User: The target is the FDX-ACB domain of the phenylalanine--tRNA ligase beta subunit from Buchnera aphidicola subsp. Baizongia pistaciae.

Target sequence: SLYPRCSRDISIIVNDSIAADEILKVSKNVFLDKIVEVKLFDVFYGKNVGLNKKSLSLRFIFGSSKRTLSEEIISNCLNECIRILQEKFNAILR

Starting minibinder: GSYDPNNYVQVEVPKYAGSKEKVPVRIYKADDGFRLQAENAPDAIRRAYEKLVKSLDTGDYSDFKPPEEDLAMTEEEKEEFFEEVKELYEAQ

Structure prediction before any mutation:
Amino acid sequence: SLYPRCSRDISIIVNDSIAADEILKVSKNVFLDKIVEVKLFDVFYGKNVGLNKKSLSLRFIFGSSKRTLSEEIISNCLNECIRILQEKFNAILR
Amino acid sequence: GSYDPNNYVQVEVPKYAGSKEKVPVRIYKADDGFRLQAENAPDAIRRAYEKLVKSLDTGDYSDFKPPEEDLAMTEEEKEEFFEEVKELYEAQ
Repeated sequence: SLYPRCSRDISIIVNDSIAADEILKVSKNVFLDKIVEVKLFDVFYGKNVGLNKKSLSLRFIFGSSKRTLSEEIISNCLNECIRILQEKFNAILR
Repeated sequence: GSYDPNNYVQVEVPKYAGSKEKVPVRIYKADDGFRLQAENAPDAIRRAYEKLVKSLDTGDYSDFKPPEEDLAMTEEEKEEFFEEVKELYEAQ
């Protein structure tokens, strides 16, 4: 890419019945012109996550083929992605 | 929970159905649970490992069985795979 890319990591807690693939698909499609890729890099099960729940660690890779994205634009995109995941999947941001 | 990044079990899984190329899957033991790193594994294989990791955390294997999805493995290979990971973790 001619323009720099930036990454942001979040962790969310969701019911273990929710496929991570569905979360990745929804996340990637929120801003097709600004989100290059969303990667799942860790899955965690443990006592502090809760029964029948899992923690998913997601890496959002932001970039544009047309310009360098400002910090403000990246933050706004990530916040909207988080809101959608909370609404659609009852995700709890960790 | 904290975890030791050097304390993991690693297995090699096919990159896609029928592939001879393999990619790593790692399971880390943390003080309060288990972490699964399967970033490059096919979705069906990652889902199978999620179920294994859940069973490792709960100690309850009564509902666990090899994944029914096509993972480019026979049922025997899936069972051997599960037992190998369980034994390696329990040996640590």

All structures and shifts in binding discussed here are computed predictions, unconfirmed by measurement.

Does the binder's E50L mutant enhance binding to the target?

Advisor: No, it is predicted to reduce binding sharply. E50, in the binder's first helix, rests against target V43 and forms a salt bridge with target K54. With leucine, no reliable bound arrangement emerges. Leucine could suit valine but cannot pair with lysine, so the missing charge is a likely cause. The starting design remains the parent sequence.

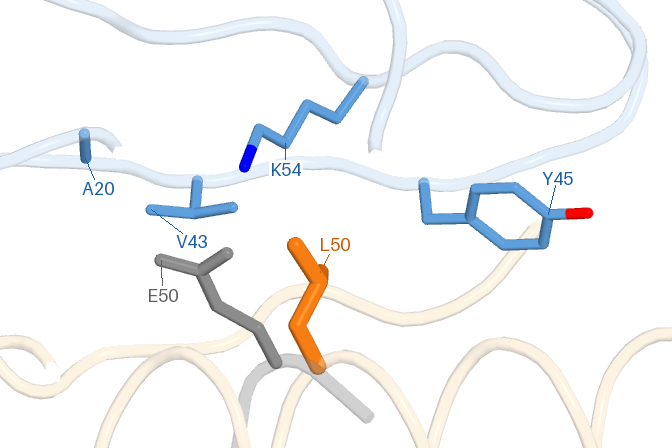
E50L near target V43, Y45 and K54, with the old side chain gray, the new one orange and target residues blue. Here and below, any dashes link polar atoms that lie close in one sampled model; the text follows the consensus of the predictions, so the two can differ.

User: Explain how F34G with E50Q changes binding.

Advisor: The pair severely erodes predicted binding. Binder F34, in the third strand, makes a backbone hydrogen bond with target Y45. Flexible glycine may loosen that strand, while glutamine lacks E50's charge for target K54. Either could explain why the mutant finds no convincing fit.

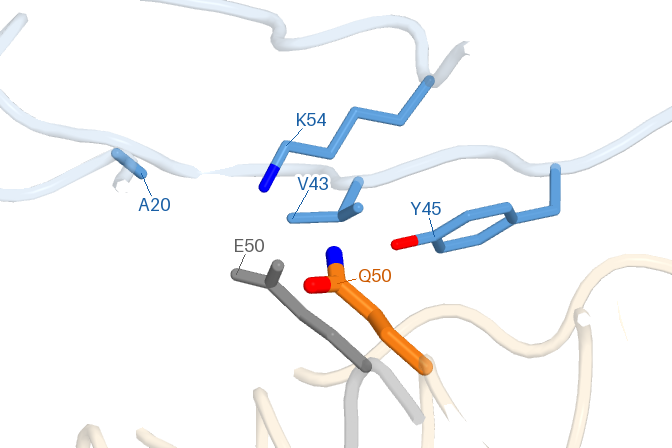
E50Q laid onto the parent's pose, beside target V43, Y45 and K54.

User: What do K20E and Y89R do to the binder's affinity?

Advisor: They raise the computed affinity. Binder position 20 lies in a loop and 89 in the second helix, and neither touches the target consistently before or after. Their contacts therefore don't explain the gain, and neither change can be credited alone. Both join the parent sequence.

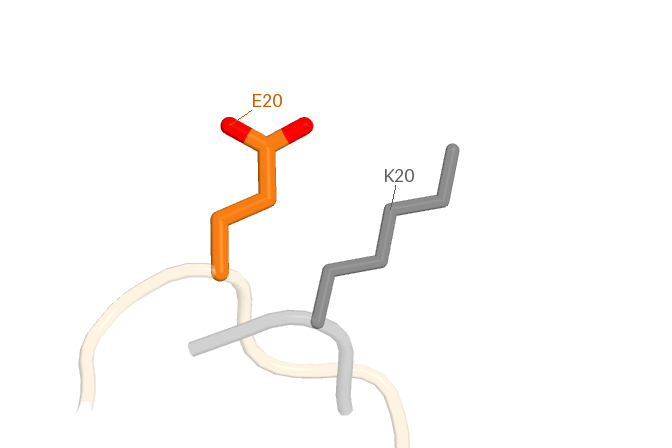
K20E, with no target residue near enough to be drawn.

User: Does L36D with D57E enhance binding?

Advisor: No, modelled binding falls steeply. In the binder's third strand, L36 lies against target V43 and hydrogen-bonds to it backbone to backbone, while D57 in the first helix touches target Y45. The mutant has no clear placement. Burying aspartate beside valine is plausibly costly, though this pair cannot separate the two effects.

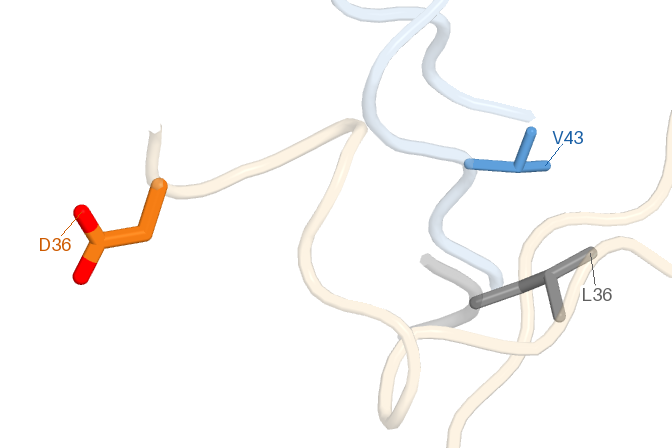
L36D superimposed on the parent's pose, next to target V43.

User: Briefly, how do D32E and L36A change binding?

Advisor: They are expected to erode it badly. The backbone of binder loop residue D32 bonds with that of target K47, as binder L36 does with target V43. Both replacements could keep such bonds in principle, yet the complex becomes uncertain. Alanine may offer V43 too little nonpolar surface, or glutamate may disturb the loop.

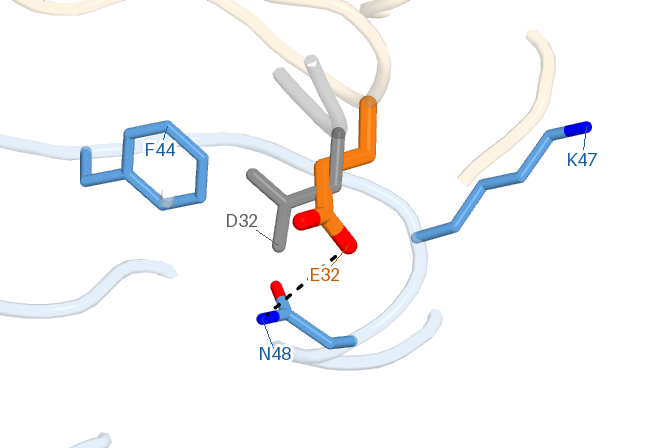
D32E with target F44, K47 and N48.

User: What does F34N plus E50P do to affinity?

Advisor: It greatly lowers predicted affinity, and no dependable complex results. Proline removes binder E50's salt bridge to target K54 and tends to break helices. Asparagine favors strands less than phenylalanine does, which may weaken binder position 34's backbone pairing with target Y45.

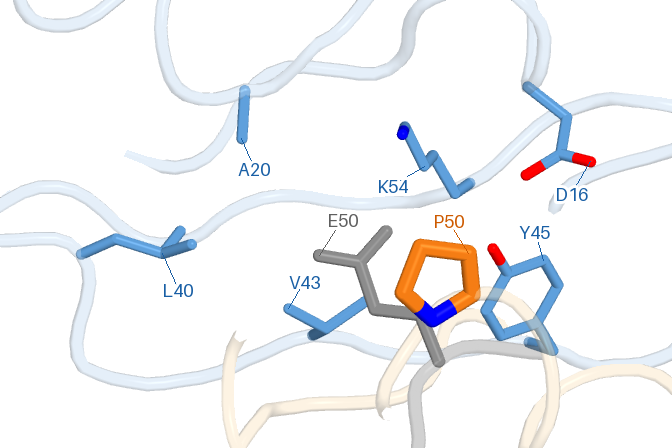
E50P overlaid on the parent's pose, with target residues including V43, Y45 and K54.

User: Does the mutant with L36E and R47H bind better?

Advisor: No, it is predicted to bind far worse, without settling on the target. L36E puts a charge where leucine meets target V43. In the binder's first helix, R47 forms a salt bridge with target D21, which the shorter, mostly neutral histidine is unlikely to keep. Both changes may contribute.

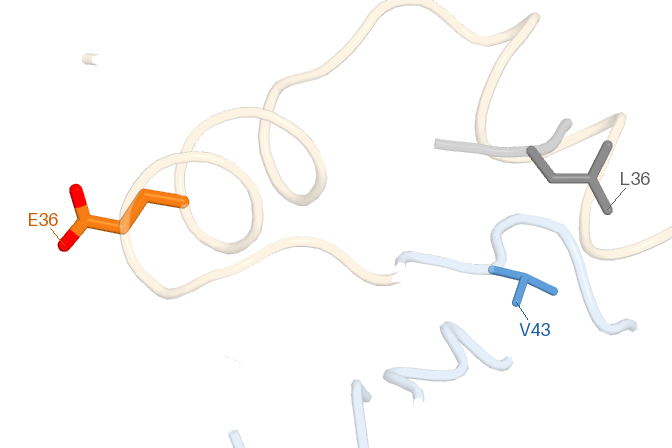
L36E placed on the parent's pose, beside target V43.

User: Explain how F34N with E39Y changes binding.

Advisor: It strongly erodes computed binding. Binder loop residue E39 pairs with target K39 and leans on target F41, and tyrosine gives up that charge. F34N may again unsettle the strand beside target Y45. With the mutant's position unresolved, these explanations remain inferences.

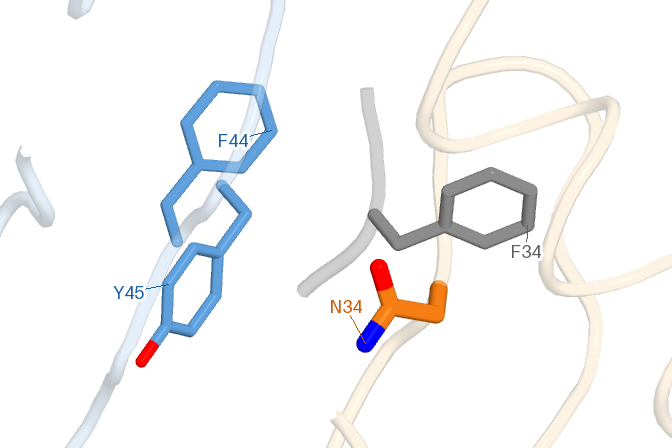
F34N laid onto the parent's pose, near target F44 and Y45.

User: What happens to affinity with E50G and K54Y?

Advisor: Predicted affinity drops a long way, and the binder has no well-defined fit. Its own K54, in the first helix, forms a salt bridge with target D16 and lies along target Y45. Tyrosine removes that charge, while glycine removes binder E50's bridge to target K54 and may destabilize the helix.

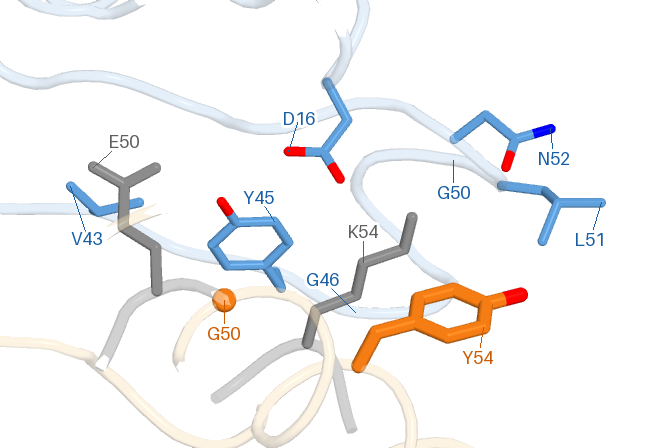
K54Y and E50G amid target residues including D16, V43 and Y45.

User: Does K54E enhance binding?

Advisor: No, it heavily reduces modelled binding. An acid replaces the binder lysine that pairs with target D16, probably turning attraction into repulsion. The mutant cannot be placed reliably.

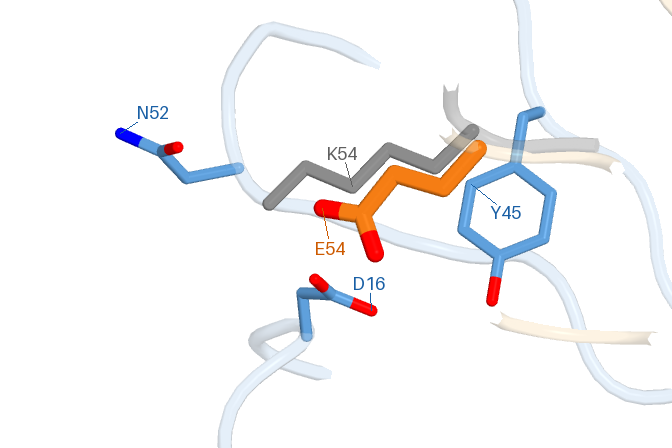
K54E with target D16, Y45 and N52.

User: How do L36N and E39W change binding?

Advisor: They erode predicted binding severely, leaving the bound arrangement unclear. Asparagine puts a polar group by target V43, and bulky tryptophan cannot reproduce binder E39's salt bridge with target K39. Even uncharged polarity may be unwelcome at binder position 36, although the second change clouds that reading.

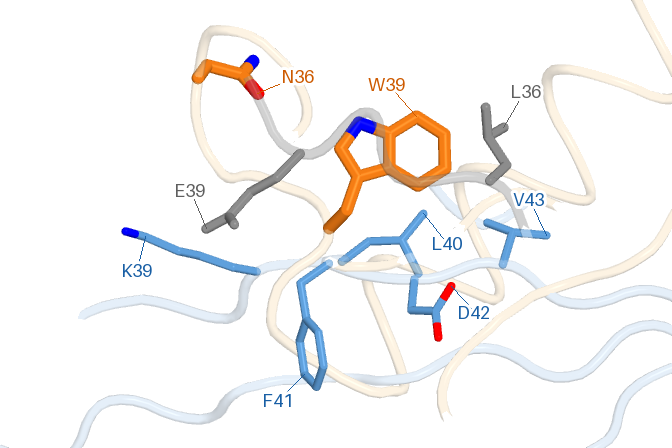
E39W and L36N overlaid on the parent's pose, along target K39 through V43.

User: What do D32F and L36A do to affinity?

Advisor: They are expected to lower it greatly, with no credible fit emerging. Phenylalanine may distort the binder loop that bonds to target K47's backbone, and alanine shortens the side chain facing target V43. Both mutants containing L36A fare badly, but both also replace binder D32, so the cause stays ambiguous.

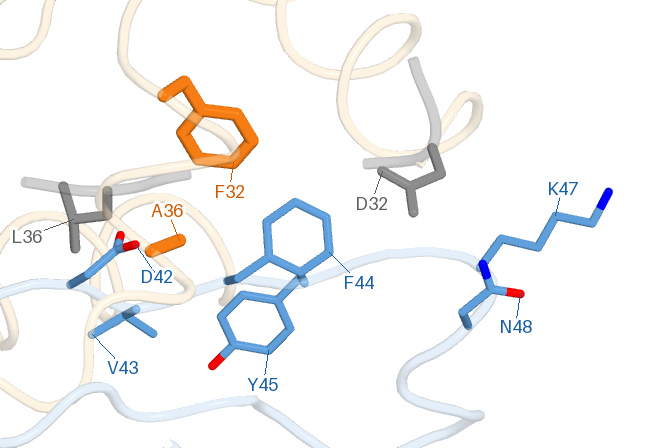
D32F and L36A superimposed on the parent's pose, near target V43, F44, K47 and N48.

User: Does the K54D mutant enhance binding?

Advisor: No, computed binding is far weaker, and the complex is poorly defined. Aspartate would repel target D16 and offers little length to lay against target Y45. Both acids give the same result, consistent with a need for positive charge at binder position 54.

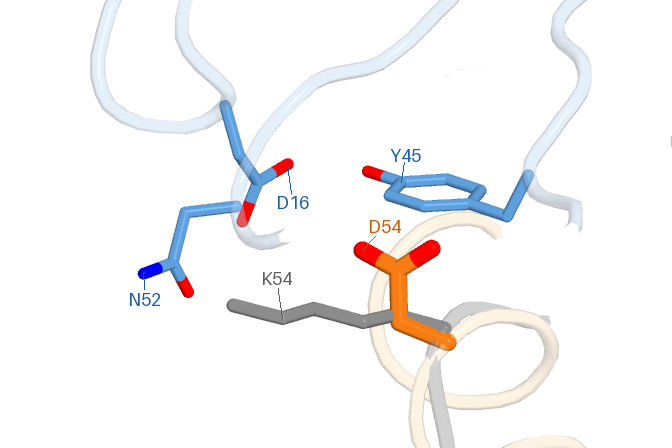
K54D placed on the parent's pose, with target D16, Y45 and N52.

User: Explain briefly how F34W with E39K changes binding.

Advisor: It deeply erodes predicted binding, and where the binder sits becomes doubtful. Lysine at binder position 39 would face target K39 with a like charge in place of a salt bridge. Tryptophan keeps binder position 34 aromatic, but its extra bulk may disturb the backbone pairing with target Y45. Either change could be responsible.

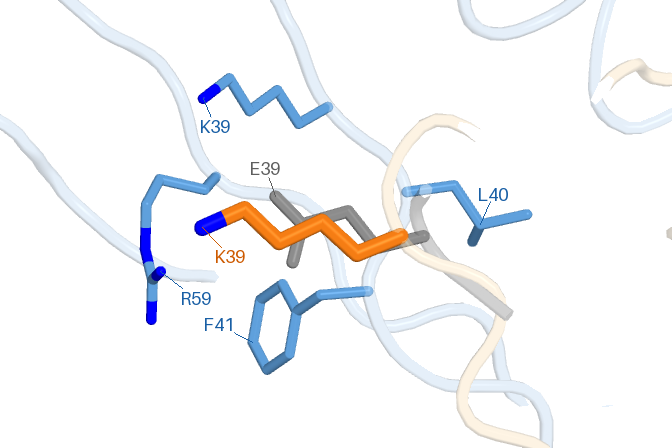
E39K near target K39, L40, F41 and R59.

User: What does D57E alone do to affinity?

Advisor: Nothing meaningful; predicted affinity holds about steady. The longer glutamate keeps the contact with target Y45 and also reaches target G46, without evident benefit, so the parent sequence keeps D57. This tolerance points to L36D as the main problem in the earlier mutant that combines them.

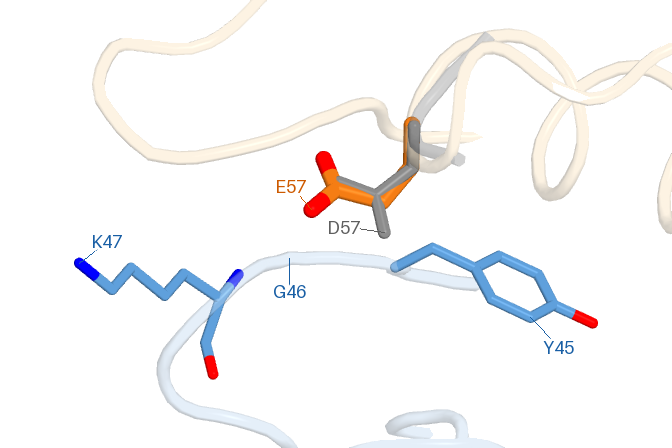
D57E beside target Y45, G46 and K47.

User: Does F34Y with E50K enhance binding?

Advisor: No, it is expected to reduce binding drastically, with no trustworthy arrangement on the target. F34Y adds only a hydroxyl to the binder residue whose backbone pairs with target Y45, whereas E50K reverses the charge facing target K54. The reversal seems the likelier cause, given how E50L fares alone, but this mutant does not isolate it.

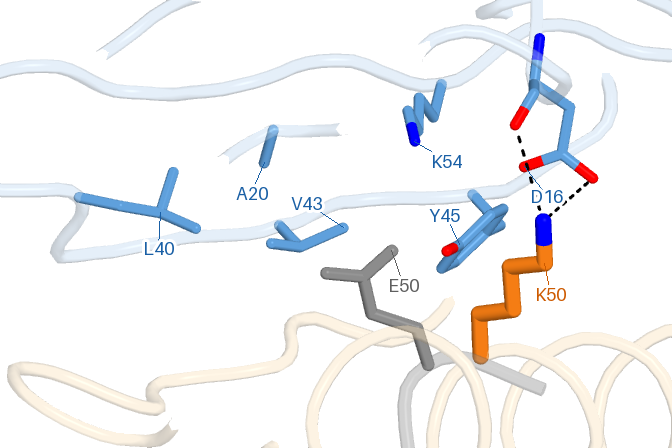
E50K among target residues including V43, Y45 and K54.

User: How does K54Y by itself change binding?

Advisor: It sharply erodes modelled binding, and the binder again lacks a definite placement. A tyrosine might lie against target Y45, but it cannot replace the lysine's salt bridge to target D16. Since a neutral residue fails as the acids do, repulsion is probably not the whole story, and the bridge itself appears to matter.

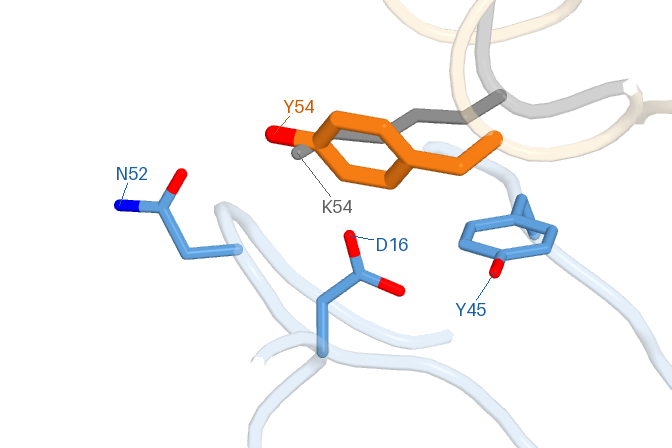
K54Y next to target D16, Y45 and N52.

User: What does Q37R do to the binder's affinity for the target?

Advisor: It raises predicted affinity by a wide margin. Q37, in the binder's third strand, only grazes target F41. Arginine instead lies against target D42 and forms a salt bridge with it, so its length and positive charge seem well matched to this acidic spot on the target's strand.

The binder also shifts on the target. Its F34 and L36 now press against target Y45, and its N40 hydrogen-bonds to target E37. In exchange, binder E39 leaves target F41, binder D43 no longer rests on target D21, and binder R46 loses its salt bridge to D21. The gain may reflect both the new charge pair and the new seating. Q37R joins the parent sequence.

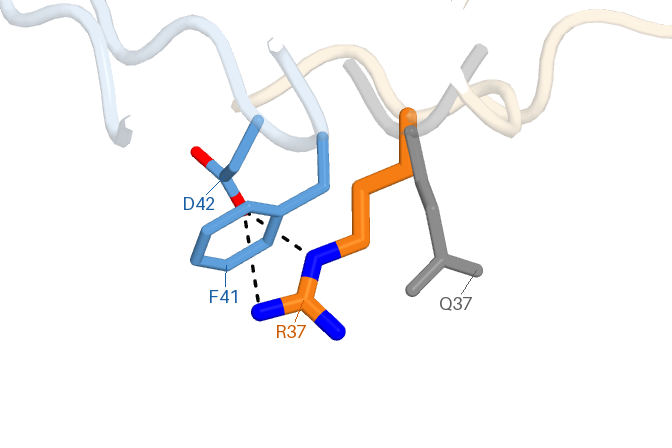
Q37R with target F41 and D42.

User: Does the mutant with E39D and D70G enhance binding?

Advisor: Yes, it enhances computed binding. Both positions lie in binder loops. In the shifted arrangement, residue 39 only brushes target L40, whether glutamate or aspartate, and residue 70 has no lasting contact before or after. Binder N40, however, trades its hydrogen bond to target E37 for one to the backbone of target L40. That adjustment may help, though neither change can be credited separately. Both enter the parent sequence.

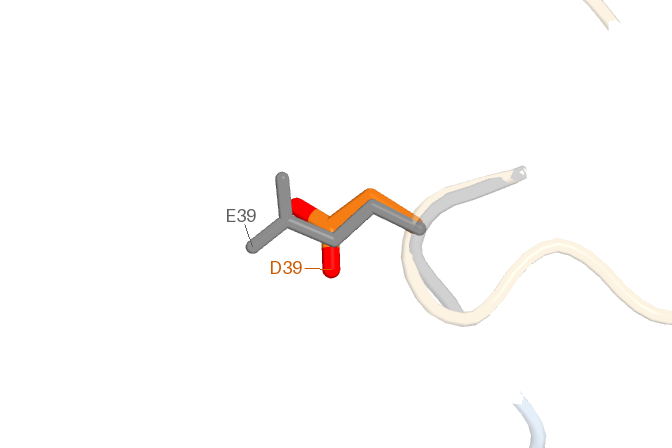
E39D, with no target residue close enough to be shown.

User: Which design is best overall, and what does this target want from a binder?

Advisor: The best design carries K20E, Q37R, E39D, D70G and Y89R. It is predicted to bind far better than the starting design, with a confidently modelled interface.

Final sequence: GSYDPNNYVQVEVPKYAGSEEKVPVRIYKADDGFRLRADNAPDAIRRAYEKLVKSLDTGDYSDFKPPEEGLAMTEEEKEEFFEEVKELREAQ

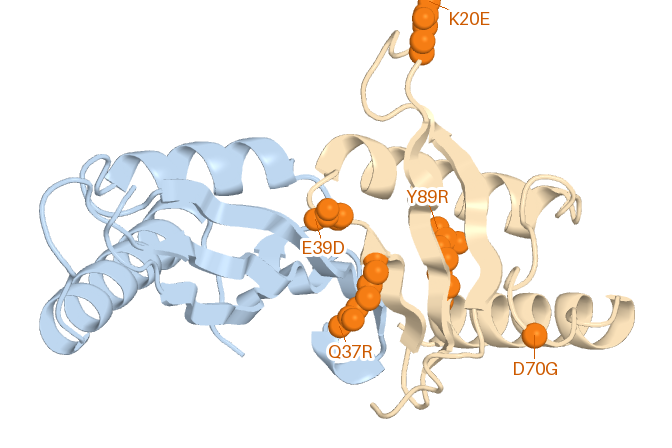
The whole final complex, with the target pale blue, the binder pale orange and side chains that differ from the start as orange spheres.

The predictions favor a binder that pairs backbone to backbone with the target's strand, through binder D32, F34, L36 and N40 opposite target K47, Y45, V43 and L40, respectively. Along that stretch they favor large nonpolar side chains at binder positions 34 and 36, against target Y45, and arginines at 35 and 37, both paired with target D42.

The binder's first helix adds packing, with P42 on target D21 and L24, I45 on target L40 and V43, and Y49 on target Y45. Binder R46 now bridges to target D16, and the binder's terminal Q92 bonds to the backbone of target G50 and K53, though no mutant probes these residues. Before the shift, the predictions also strongly favor glutamate at binder position 50 and lysine at 54. Their salt bridges are absent from the final interface, so keeping them is a cautious choice.

The predictions argue against neutralizing or reversing those two charges, and against small, polar or acidic residues at binder position 36. Replacing binder D32, F34 or R47, or putting an aromatic or lysine at 39, also looks risky, although that evidence, like the evidence at 36, comes only from paired changes.